The target is the Acb2/Tad1 hairpin domain-containing protein from Bacillota.

Target sequence: MNQIIFYDSNKEQIEKYQAIRDKAKELAALIENECPDGREKSLAFTKIEEASLWANASIARNGK

Starting minibinder sequence: SNSKIGQDILEFIVSMFLTAPPREFITDFNTAYGTLLRLARENDPDVAEILKKLKAQMDVIAKEPDDKLMKNKIKAAIQDFANLLSQ

A model of the two together, with the target as the first chain:
């Protein structure tokens, strides 16, 4: 059943996903509050999304 | 790398579904979509096309007023995305 990732995530993996999601939201909120609007701020949000994607991929493939 | 980027995107989308209520999921998916689409295009244009289909489904699902039905529709759309990746 390892091909049904949707239903096969264990509790430990979900806790790691939640922790990363929480910290990514905290970082995004800090950047929103402290950084002036503009291209650089938009790029920072993009990089947070990319970091979250690769962190979650690492957990899903190598963290079981 | 083709199947790899599709699987990576799927696992990210599933992580959002497992950690967020359905209406928050839609917001987070839309926030991430541009980044996901760019990564897909850079690595596998076929994955990018499948992701566009998922985005179109999510736009329709976003109009669903019932949270339970919205969650079920999201789950079905993610399953469809996963099925298309395996073709």
């Amino acid at each position: 059943m390892n091909q049904i990732i949707f239903y096969d995530s264990n509790k430990e993996q979900i806790e790691k996903y939640q922790a990363i999601r929480d910290k990514a939201k905290e970082l995004a909120a800090l950047i929103e509050n402290e950084c002036p609007d503009g291209r650089e701020k938009s790029l920072a949000f993009t990089k947070i999304e990319e970091a979250s994607l690769w962190a979650n991929a690492s957990i899903a493939r190598n963290g079981k | 790398s083709n199947s790899k980027i599709g699987q990576d995107i799927l696992e990210f989308i599933v992580s959002m579904f497992l950690t967020a209520p359905p209406r928050e999921f839609i917001t987070d998916f839309n926030t991430a979509y541009g980044t996901l689409l760019r990564l897909a295009r850079e690595n596998d244009p076929d994955v990018a096309e499948i992701l566009k289909k998922l985005k179109a489904q999510m736009d329709v699902i976003a109009k669903e007023p019932d949270d339970k039905l919205m969650k079920n529709k999201i789950k079905a759309a993610i399953q469809d995305f996963a099925n298309l990746l395996s073709q």

Every structure and binding outcome here is a computed prediction, and none has been measured.

## Mutant 1

What effect does M16Q + E24D have on affinity? In the starting binder, Met16 grazes the target's Arg21, while Glu24 on helix 2 forms salt bridges with Arg21 and Lys25.

Predicted affinity increases, and this mutant becomes the running best. Gln16 only brushes target Arg21 and Asn56, and the shorter Asp24 loses the salt bridges. The contacts do not explain the gain.

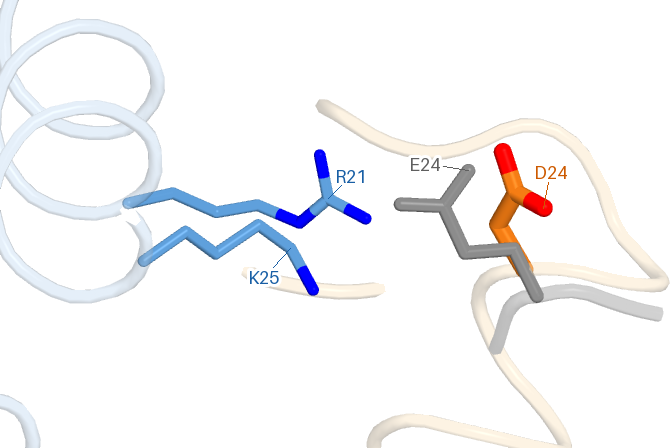
E24D beside target Arg21 and Lys25, with the old side chain gray, the new one orange and target residues blue. Dashes in these pictures mark polar contacts in a single prediction; the text counts only contacts that most of the models share.

## Mutant 2

How is E11V + F12Y + K75Q + Q79E expected to compare with the running best? On binder helix 1, Glu11 touches target Ala60 and pairs with Arg61, while Phe12 rests on Ser52 and Leu53. On helix 4, Lys75 meets target Phe6 and Gln79 meets Asn2.

Binding is likely improved, and all four changes carry forward. Val11 sits against target Ile5, Asn56 and Ala60, while Tyr12 and Gln75 keep their predecessors' partners. Glu79 gains a hydrogen bond to target Tyr7, and binder Gln16 gains one to Arg21. Nonpolar packing and the new bonds may both contribute.

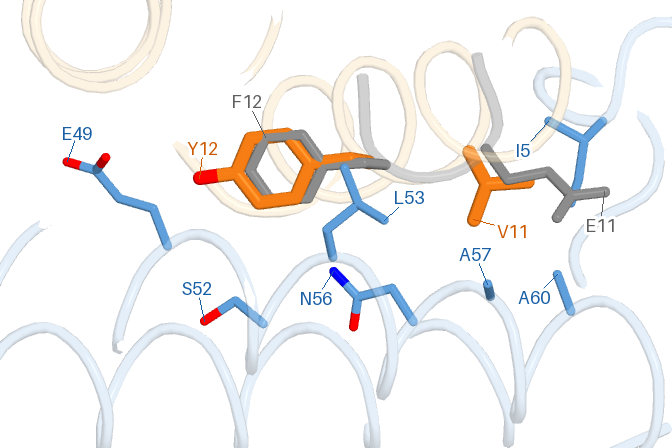
E11V and F12Y near target Ile5, Ser52, Leu53, Asn56 and Ala60.

## Mutant 3

Does Y12W + A32H strengthen the binder's hold? Its Tyr12 lies against target Ser52 and Leu53, and its Ala32, on helix 2, against Glu49.

No, predicted binding gets weaker, and the running best stands. Trp12 adds a hydrogen bond to target Ser52 and His32 adds one to Glu49, but binder Thr35 loses contact with Glu50. The larger rings may disturb the fit more than their bonds repay.

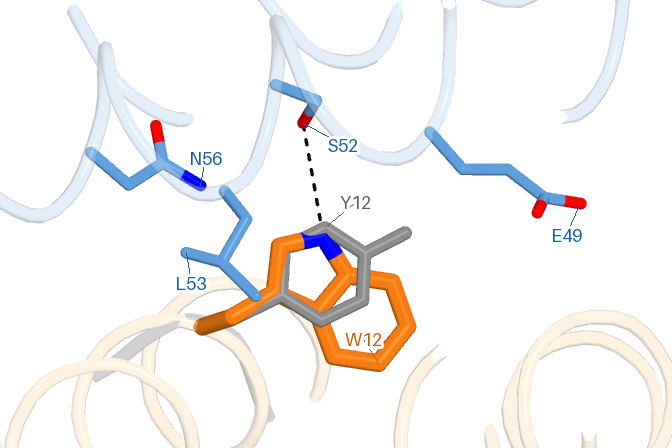
Y12W beside target Glu49, Ser52, Leu53 and Asn56.

## Mutant 4

How does D24E affect affinity? The binder's Asp24 makes only faint contact with target Arg21.

Computed affinity increases, so Glu24 is kept. The salt bridges to target Arg21 and Lys25 return, and binder Glu79 picks up contact with Ile4. Since the charge is unchanged, the likely benefit is reach: an extra methylene brings the carboxylate to both basic side chains. This also suggests that mutant 1 improved despite E24D.

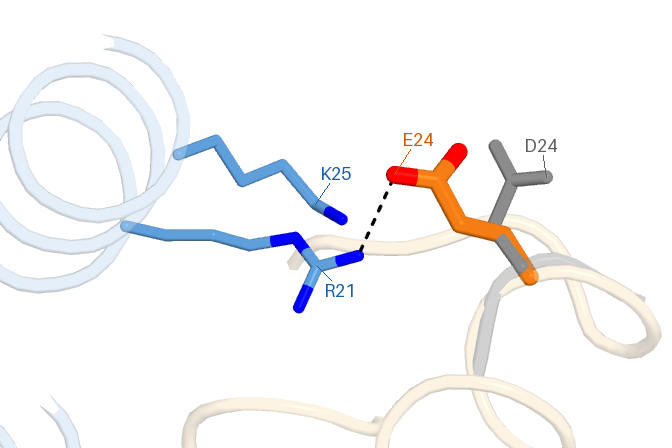
D24E with target Arg21 and Lys25.

## Mutant 5

What outcome is expected from D8Y + V14T + A20E + E79L? Binder Asp8 lies on target Trp54 and pairs with Arg61, and Val14 touches Ile5 and Phe6. The binder's loop residue Ala20 grazes Arg21, while its Glu79 contacts Ile4 and Phe6 and hydrogen-bonds to Tyr7.

Binding is predicted to be severely impaired, and the changes are dropped. The mutant cannot be placed reliably on the target. Removing the Asp8 salt bridge is a plausible cost, but any of the four could be responsible.

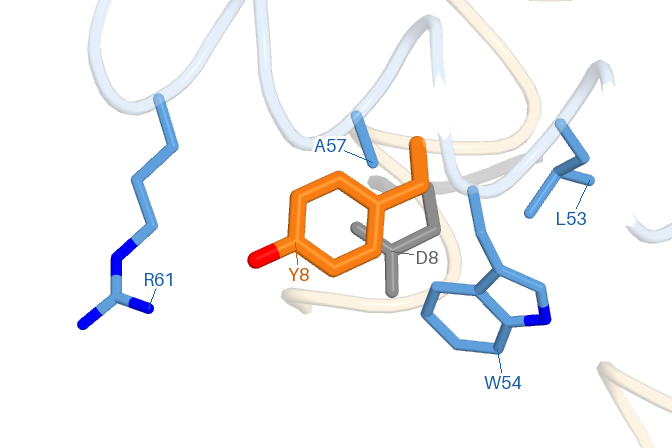
D8Y near target Leu53, Trp54, Ala57 and Arg61.

## Mutant 6

Does Q16A + L18E + A20L + E79A tighten binding? Binder Gln16 hydrogen-bonds to target Arg21, which Ala20 brushes. Leu18 rests on target Phe6 and Ile14, and Glu79 engages Ile4, Phe6 and Tyr7.

No, modelled binding gets much weaker, so nothing is kept. Ala16 and Ala79 give up the hydrogen bonds at their positions, while Leu20 leans on target Arg21 and Glu18 bonds to Ser9. Putting a charge where leucine met hydrophobic side chains is probably costly, as may be the lost bonds.

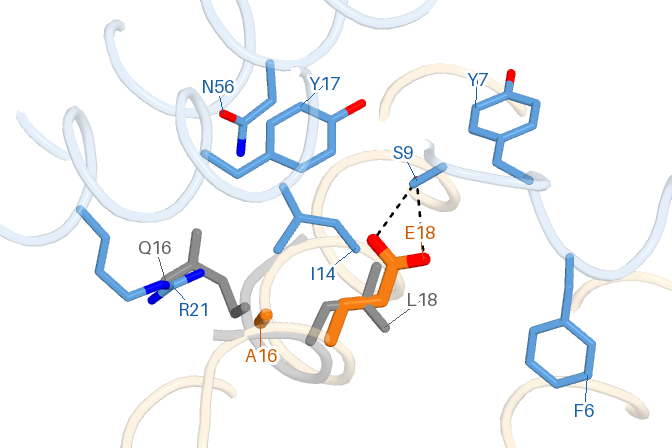
L18E and Q16A among target Phe6, Ser9, Ile14 and Arg21.

## Mutant 7

What does Y12T + L18F + A20S + E24K do to affinity? Binder Tyr12 covers target Ser52 and Leu53, and Leu18 covers Phe6 and Ile14. Ala20 skims target Arg21, while Glu24 pairs with both Arg21 and Lys25.

Predicted affinity falls sharply, leaving the running best in place. No dependable bound structure emerges. Lys24 would face positive charges and Thr12 would offer less surface than a ring, though neither effect is isolated.

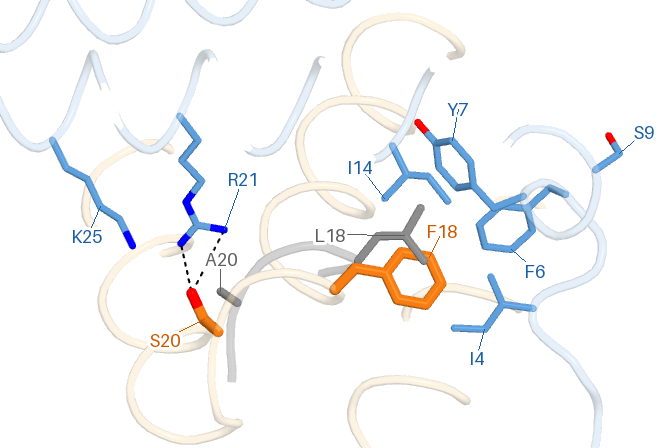
L18F and A20S with target Phe6, Ile14, Arg21 and Lys25.

## Mutant 8

How should S15M + S86E fare against the running best? Binder Ser15 sits against target Tyr17 and Asn56, hydrogen-bonding to the latter. Ser86, near the binder's end, hardly reaches target Asn2.

Binding is expected to be far poorer, and both changes are discarded. The modelled complex is too uncertain to show new contacts. Position 15 is the stronger suspect, because methionine needs more room and lacks serine's hydroxyl, but S86E cannot be excluded.

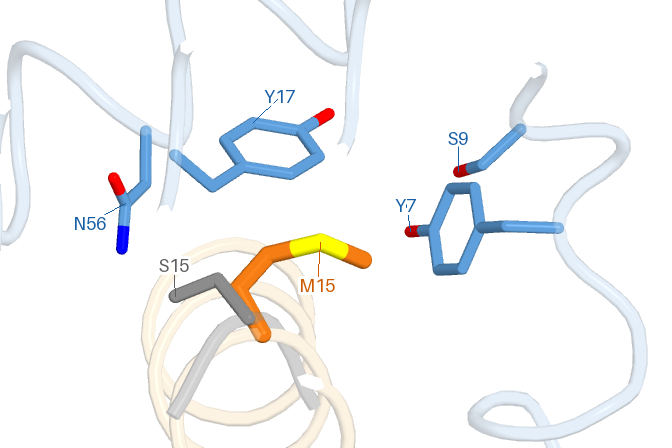
S15M near target Tyr7, Ser9, Tyr17 and Asn56.

## Mutant 9

Does I9V + L39F + Q75M + I78F give a firmer hold? Binder Ile9 and Leu39 lightly touch target Leu53, with Leu39 also near Glu50. Gln75 and Ile78 lie against target Phe6, and Gln75 hydrogen-bonds to Tyr7.

No, predicted binding is far weaker, and the mutant is set aside. No trustworthy arrangement of the two proteins is found. The added phenylalanines might crowd the interface or the binder's own helices, and Met75 lacks glutamine's hydrogen-bonding amide.

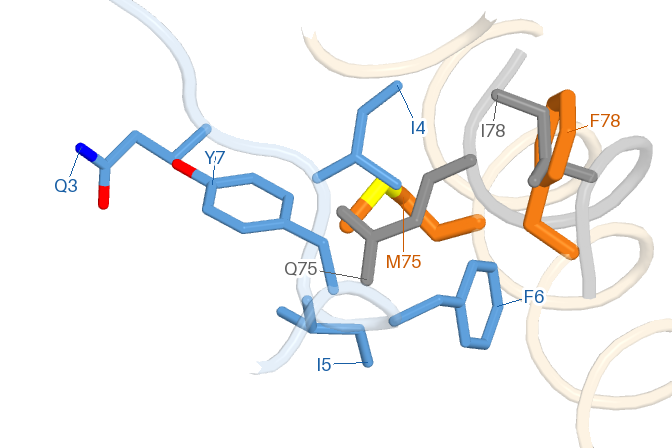
Q75M and I78F beside the target stretch from Gln3 to Tyr7.

## Mutant 10

How does affinity respond to K4R + V11I + Q16M + E79Q? Binder Lys4 grazes target Arg61, and Val11 touches Ile5, Asn56 and Ala60. Gln16 hydrogen-bonds to target Arg21, while Glu79 bonds to Tyr7 and contacts Ile4 and Phe6.

Computed affinity increases, making this the running best. Ile11 fits against target Asn56, Ala57 and Ala60, and Arg4 lies along Arg61 despite their like charges. Positions 16 and 79 lose their hydrogen bonds, but binder Tyr12 now bonds to target Glu49 and packs against it and Asn56. A closer fit around positions 11 and 12 may outweigh the losses, though no single change can be credited.

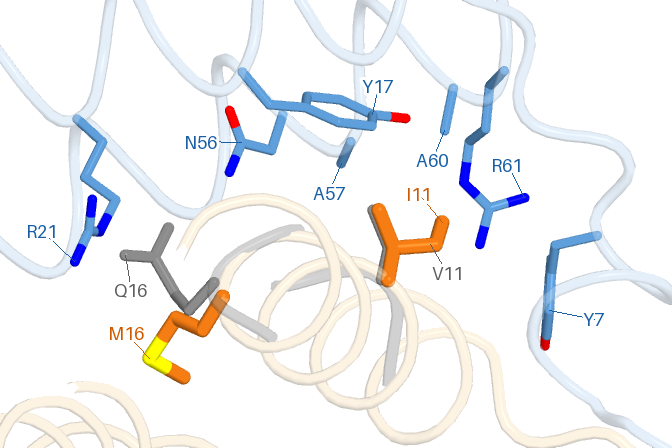
V11I and Q16M near target Arg21, Asn56, Ala57 and Ala60.

## Mutant 11

What is the expected result of Q79D? The binder's Gln79 has only a glancing contact with target Asn2.

Predicted binding is comparable to the running best, so Gln79 stays. Asp79 hydrogen-bonds to target Tyr7, and binder Leu10 gains contact with Phe6. The new bond may merely replace bonds to water, leaving little net gain.

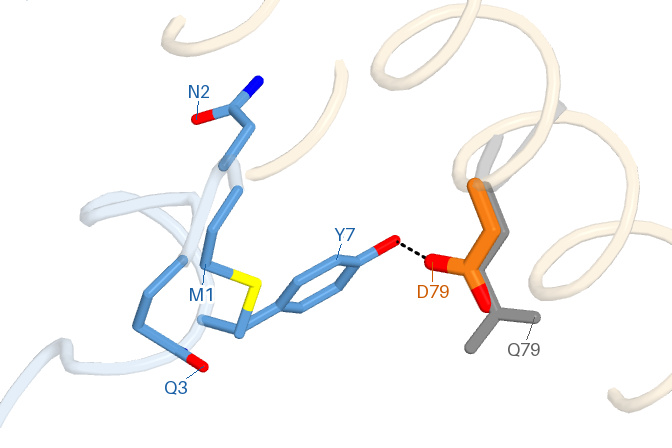
Q79D with target Met1, Asn2, Gln3 and Tyr7.

## Mutant 12

Does Y12N + E24Q strengthen binding? Binder Tyr12 hydrogen-bonds to target Glu49 and also spreads across Ser52, Leu53 and Asn56. Glu24 forms salt bridges with target Arg21 and Lys25.

No, modelled binding weakens, and neither change is kept. Asn12 touches target Leu53 and bonds to Asn56 but covers less of that helix, while neutral Gln24 only brushes Lys25. Losing the salt bridges probably hurts, in line with mutant 4, and losing the ring may add to the cost.

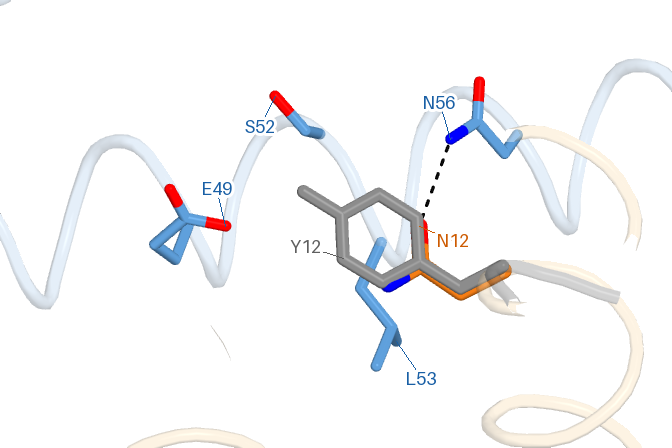
Y12N facing target Glu49, Ser52, Leu53 and Asn56.

## Mutant 13

What effect does T19V + A20S have on affinity? Binder Thr19, at the end of helix 1, rests on target Tyr17 and Gln18, and Ala20 just reaches Arg21.

There is no discernible effect on predicted affinity, and the running best is unchanged. Val19 keeps the same partners, suggesting that shape matters more there than the hydroxyl. Ser20 adds a hydrogen bond to target Arg21 with no evident net benefit.

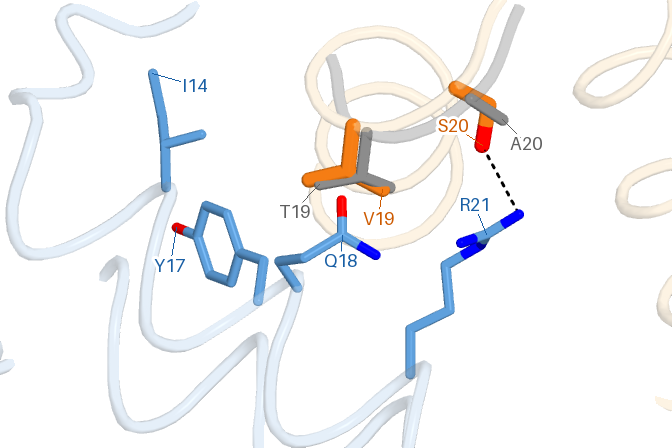
T19V and A20S beside target Ile14, Tyr17, Gln18 and Arg21.

## Mutant 14

Where is Q7K + Y12F expected to stand relative to the running best? Binder Gln7 hydrogen-bonds to target Tyr7. Binder Tyr12 bonds to Glu49 and lies across it, Ser52, Leu53 and Asn56.

Binding is predicted to be greatly impaired, so both changes are dropped. Lys7 only skims target Tyr7 and Arg61, and Phe12 retains just Ser52 and Leu53. The tyrosine hydroxyl may anchor its ring, but both positions lose a hydrogen bond, so the cost cannot be divided between them.

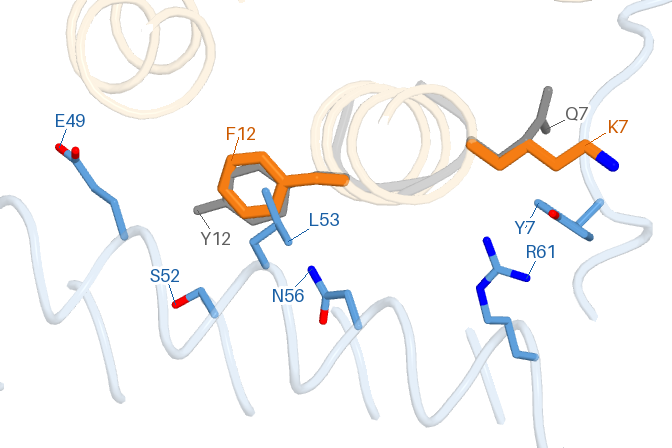
Y12F and Q7K among target Tyr7, Glu49, Ser52, Leu53 and Arg61.

## Mutant 15

Does T35H improve the binder's grip? Its Thr35, on helix 2, sits against target Glu49 and Glu50.

No, computed binding gets much weaker, and Thr35 stays. His35 keeps only Glu50 of that pair. Binder Leu39 gains contact with target Leu53 and Trp54, but Tyr12 stops packing against Glu49 and Asn56, and Ala32 parts from Glu49. The bulkier ring seems to shift how the helices meet.

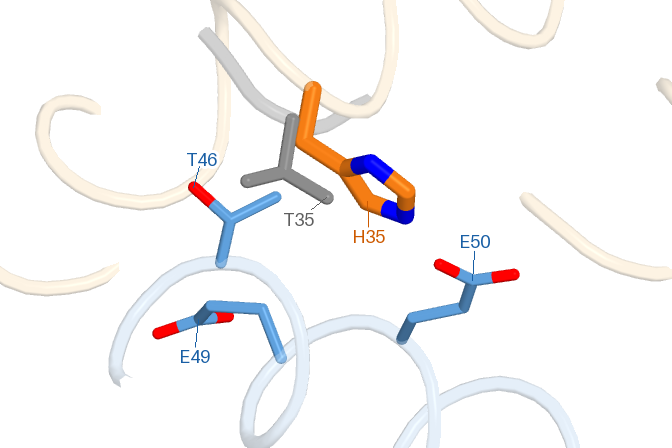
T35H near target Thr46, Glu49 and Glu50.

## Mutant 16

How does I5W + T35K affect affinity? Binder Ile5 touches target Trp54, and Thr35 touches Glu49 and Glu50.

Predicted affinity drops steeply, and the running best holds. Trp5 still meets target Trp54. Lys35 reaches target Phe45 and Thr46 and forms a salt bridge with Glu49, but binder Arg38 loses its bridge to Glu50. Together with mutant 15, this suggests that position 35 suits a compact residue, although Trp5 may share the blame.

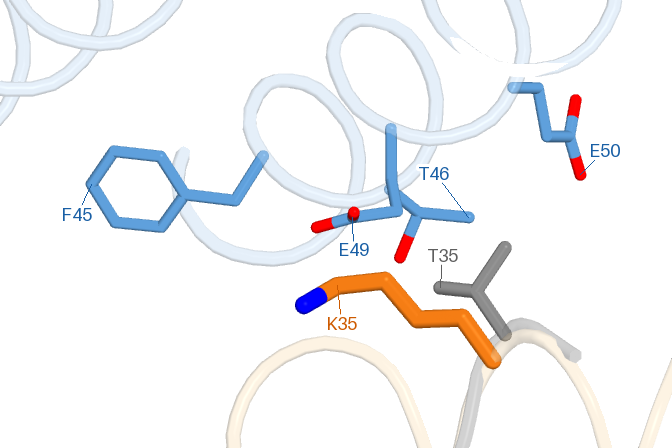
T35K with target Phe45, Thr46, Glu49 and Glu50.

## Mutant 17

What binding outcome is expected for I11P + K68E + Q79L + A82K? Binder Ile11 lies on target Asn56, Ala57 and Ala60, and Gln79 grazes Asn2. Lys68 and Ala82 have no consistent target partner.

Binding is expected to be much worse, and none of the changes is kept. Pro11 retains only target Ala60, and binder Tyr12 loses Glu49 and Asn56. Leu79 meets target Gln3 and Phe6, Lys82 brushes Ile5 and Phe6, and Glu68 stays unengaged. Proline lacks the backbone NH that a helix relies on, so distortion of helix 1 is a plausible cause.

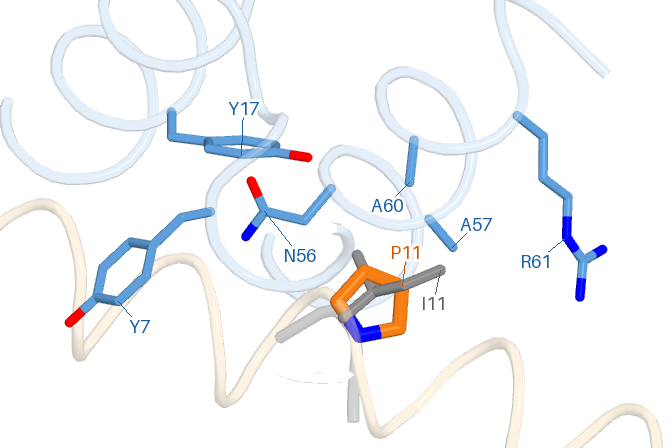
I11P near target Asn56, Ala57, Ala60 and Arg61.

## What this target wants

The overall best is mutant 10, which has a confidently modelled interface and is predicted to bind far better than the start. Its net changes are K4R + E11I + F12Y + K75Q.

Final sequence: SNSRIGQDILIYIVSMFLTAPPREFITDFNTAYGTLLRLARENDPDVAEILKKLKAQMDVIAKEPDDKLMKNKIQAAIQDFANLLSQ

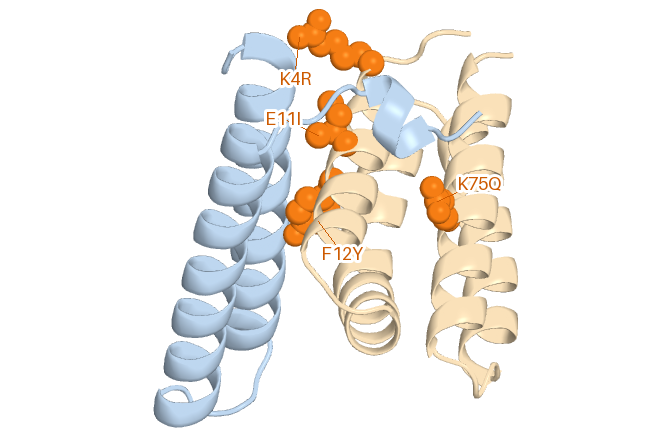
The whole final complex, with the target pale blue, the binder pale orange and side chains that differ from the start as orange spheres.

The predictions favor an interface carried by binder helices 1 and 2. On helix 1, they favor a branched nonpolar residue at 11, against target Asn56, Ala57 and Ala60, and tyrosine at 12, covering Ser52 and Leu53 while bonding to Glu49. The best design also keeps Gln7 bonded to target Tyr7, Asp8 paired with Arg61, a small Ser15 bonded to Asn56, and hydrophobic Leu18 on Ile14. These preferences are inferred from grouped changes.

On helix 2, single changes give firmer evidence. The predictions favor glutamate over aspartate at 24, where it joins binder Asp28 in reaching target Arg21 and Lys25. They also favor compact threonine at 35, against target Glu49 and Glu50, with binder Arg38 pairing with Glu50 nearby.

Binder positions 16, 19, 20 and 79 appear more tolerant, and extra hydrogen bonds there do not guarantee a gain. The predictions argue against bulk at 15, 32 or 35, charge at 18, proline within helix 1, and losing the acids at 8 and 24.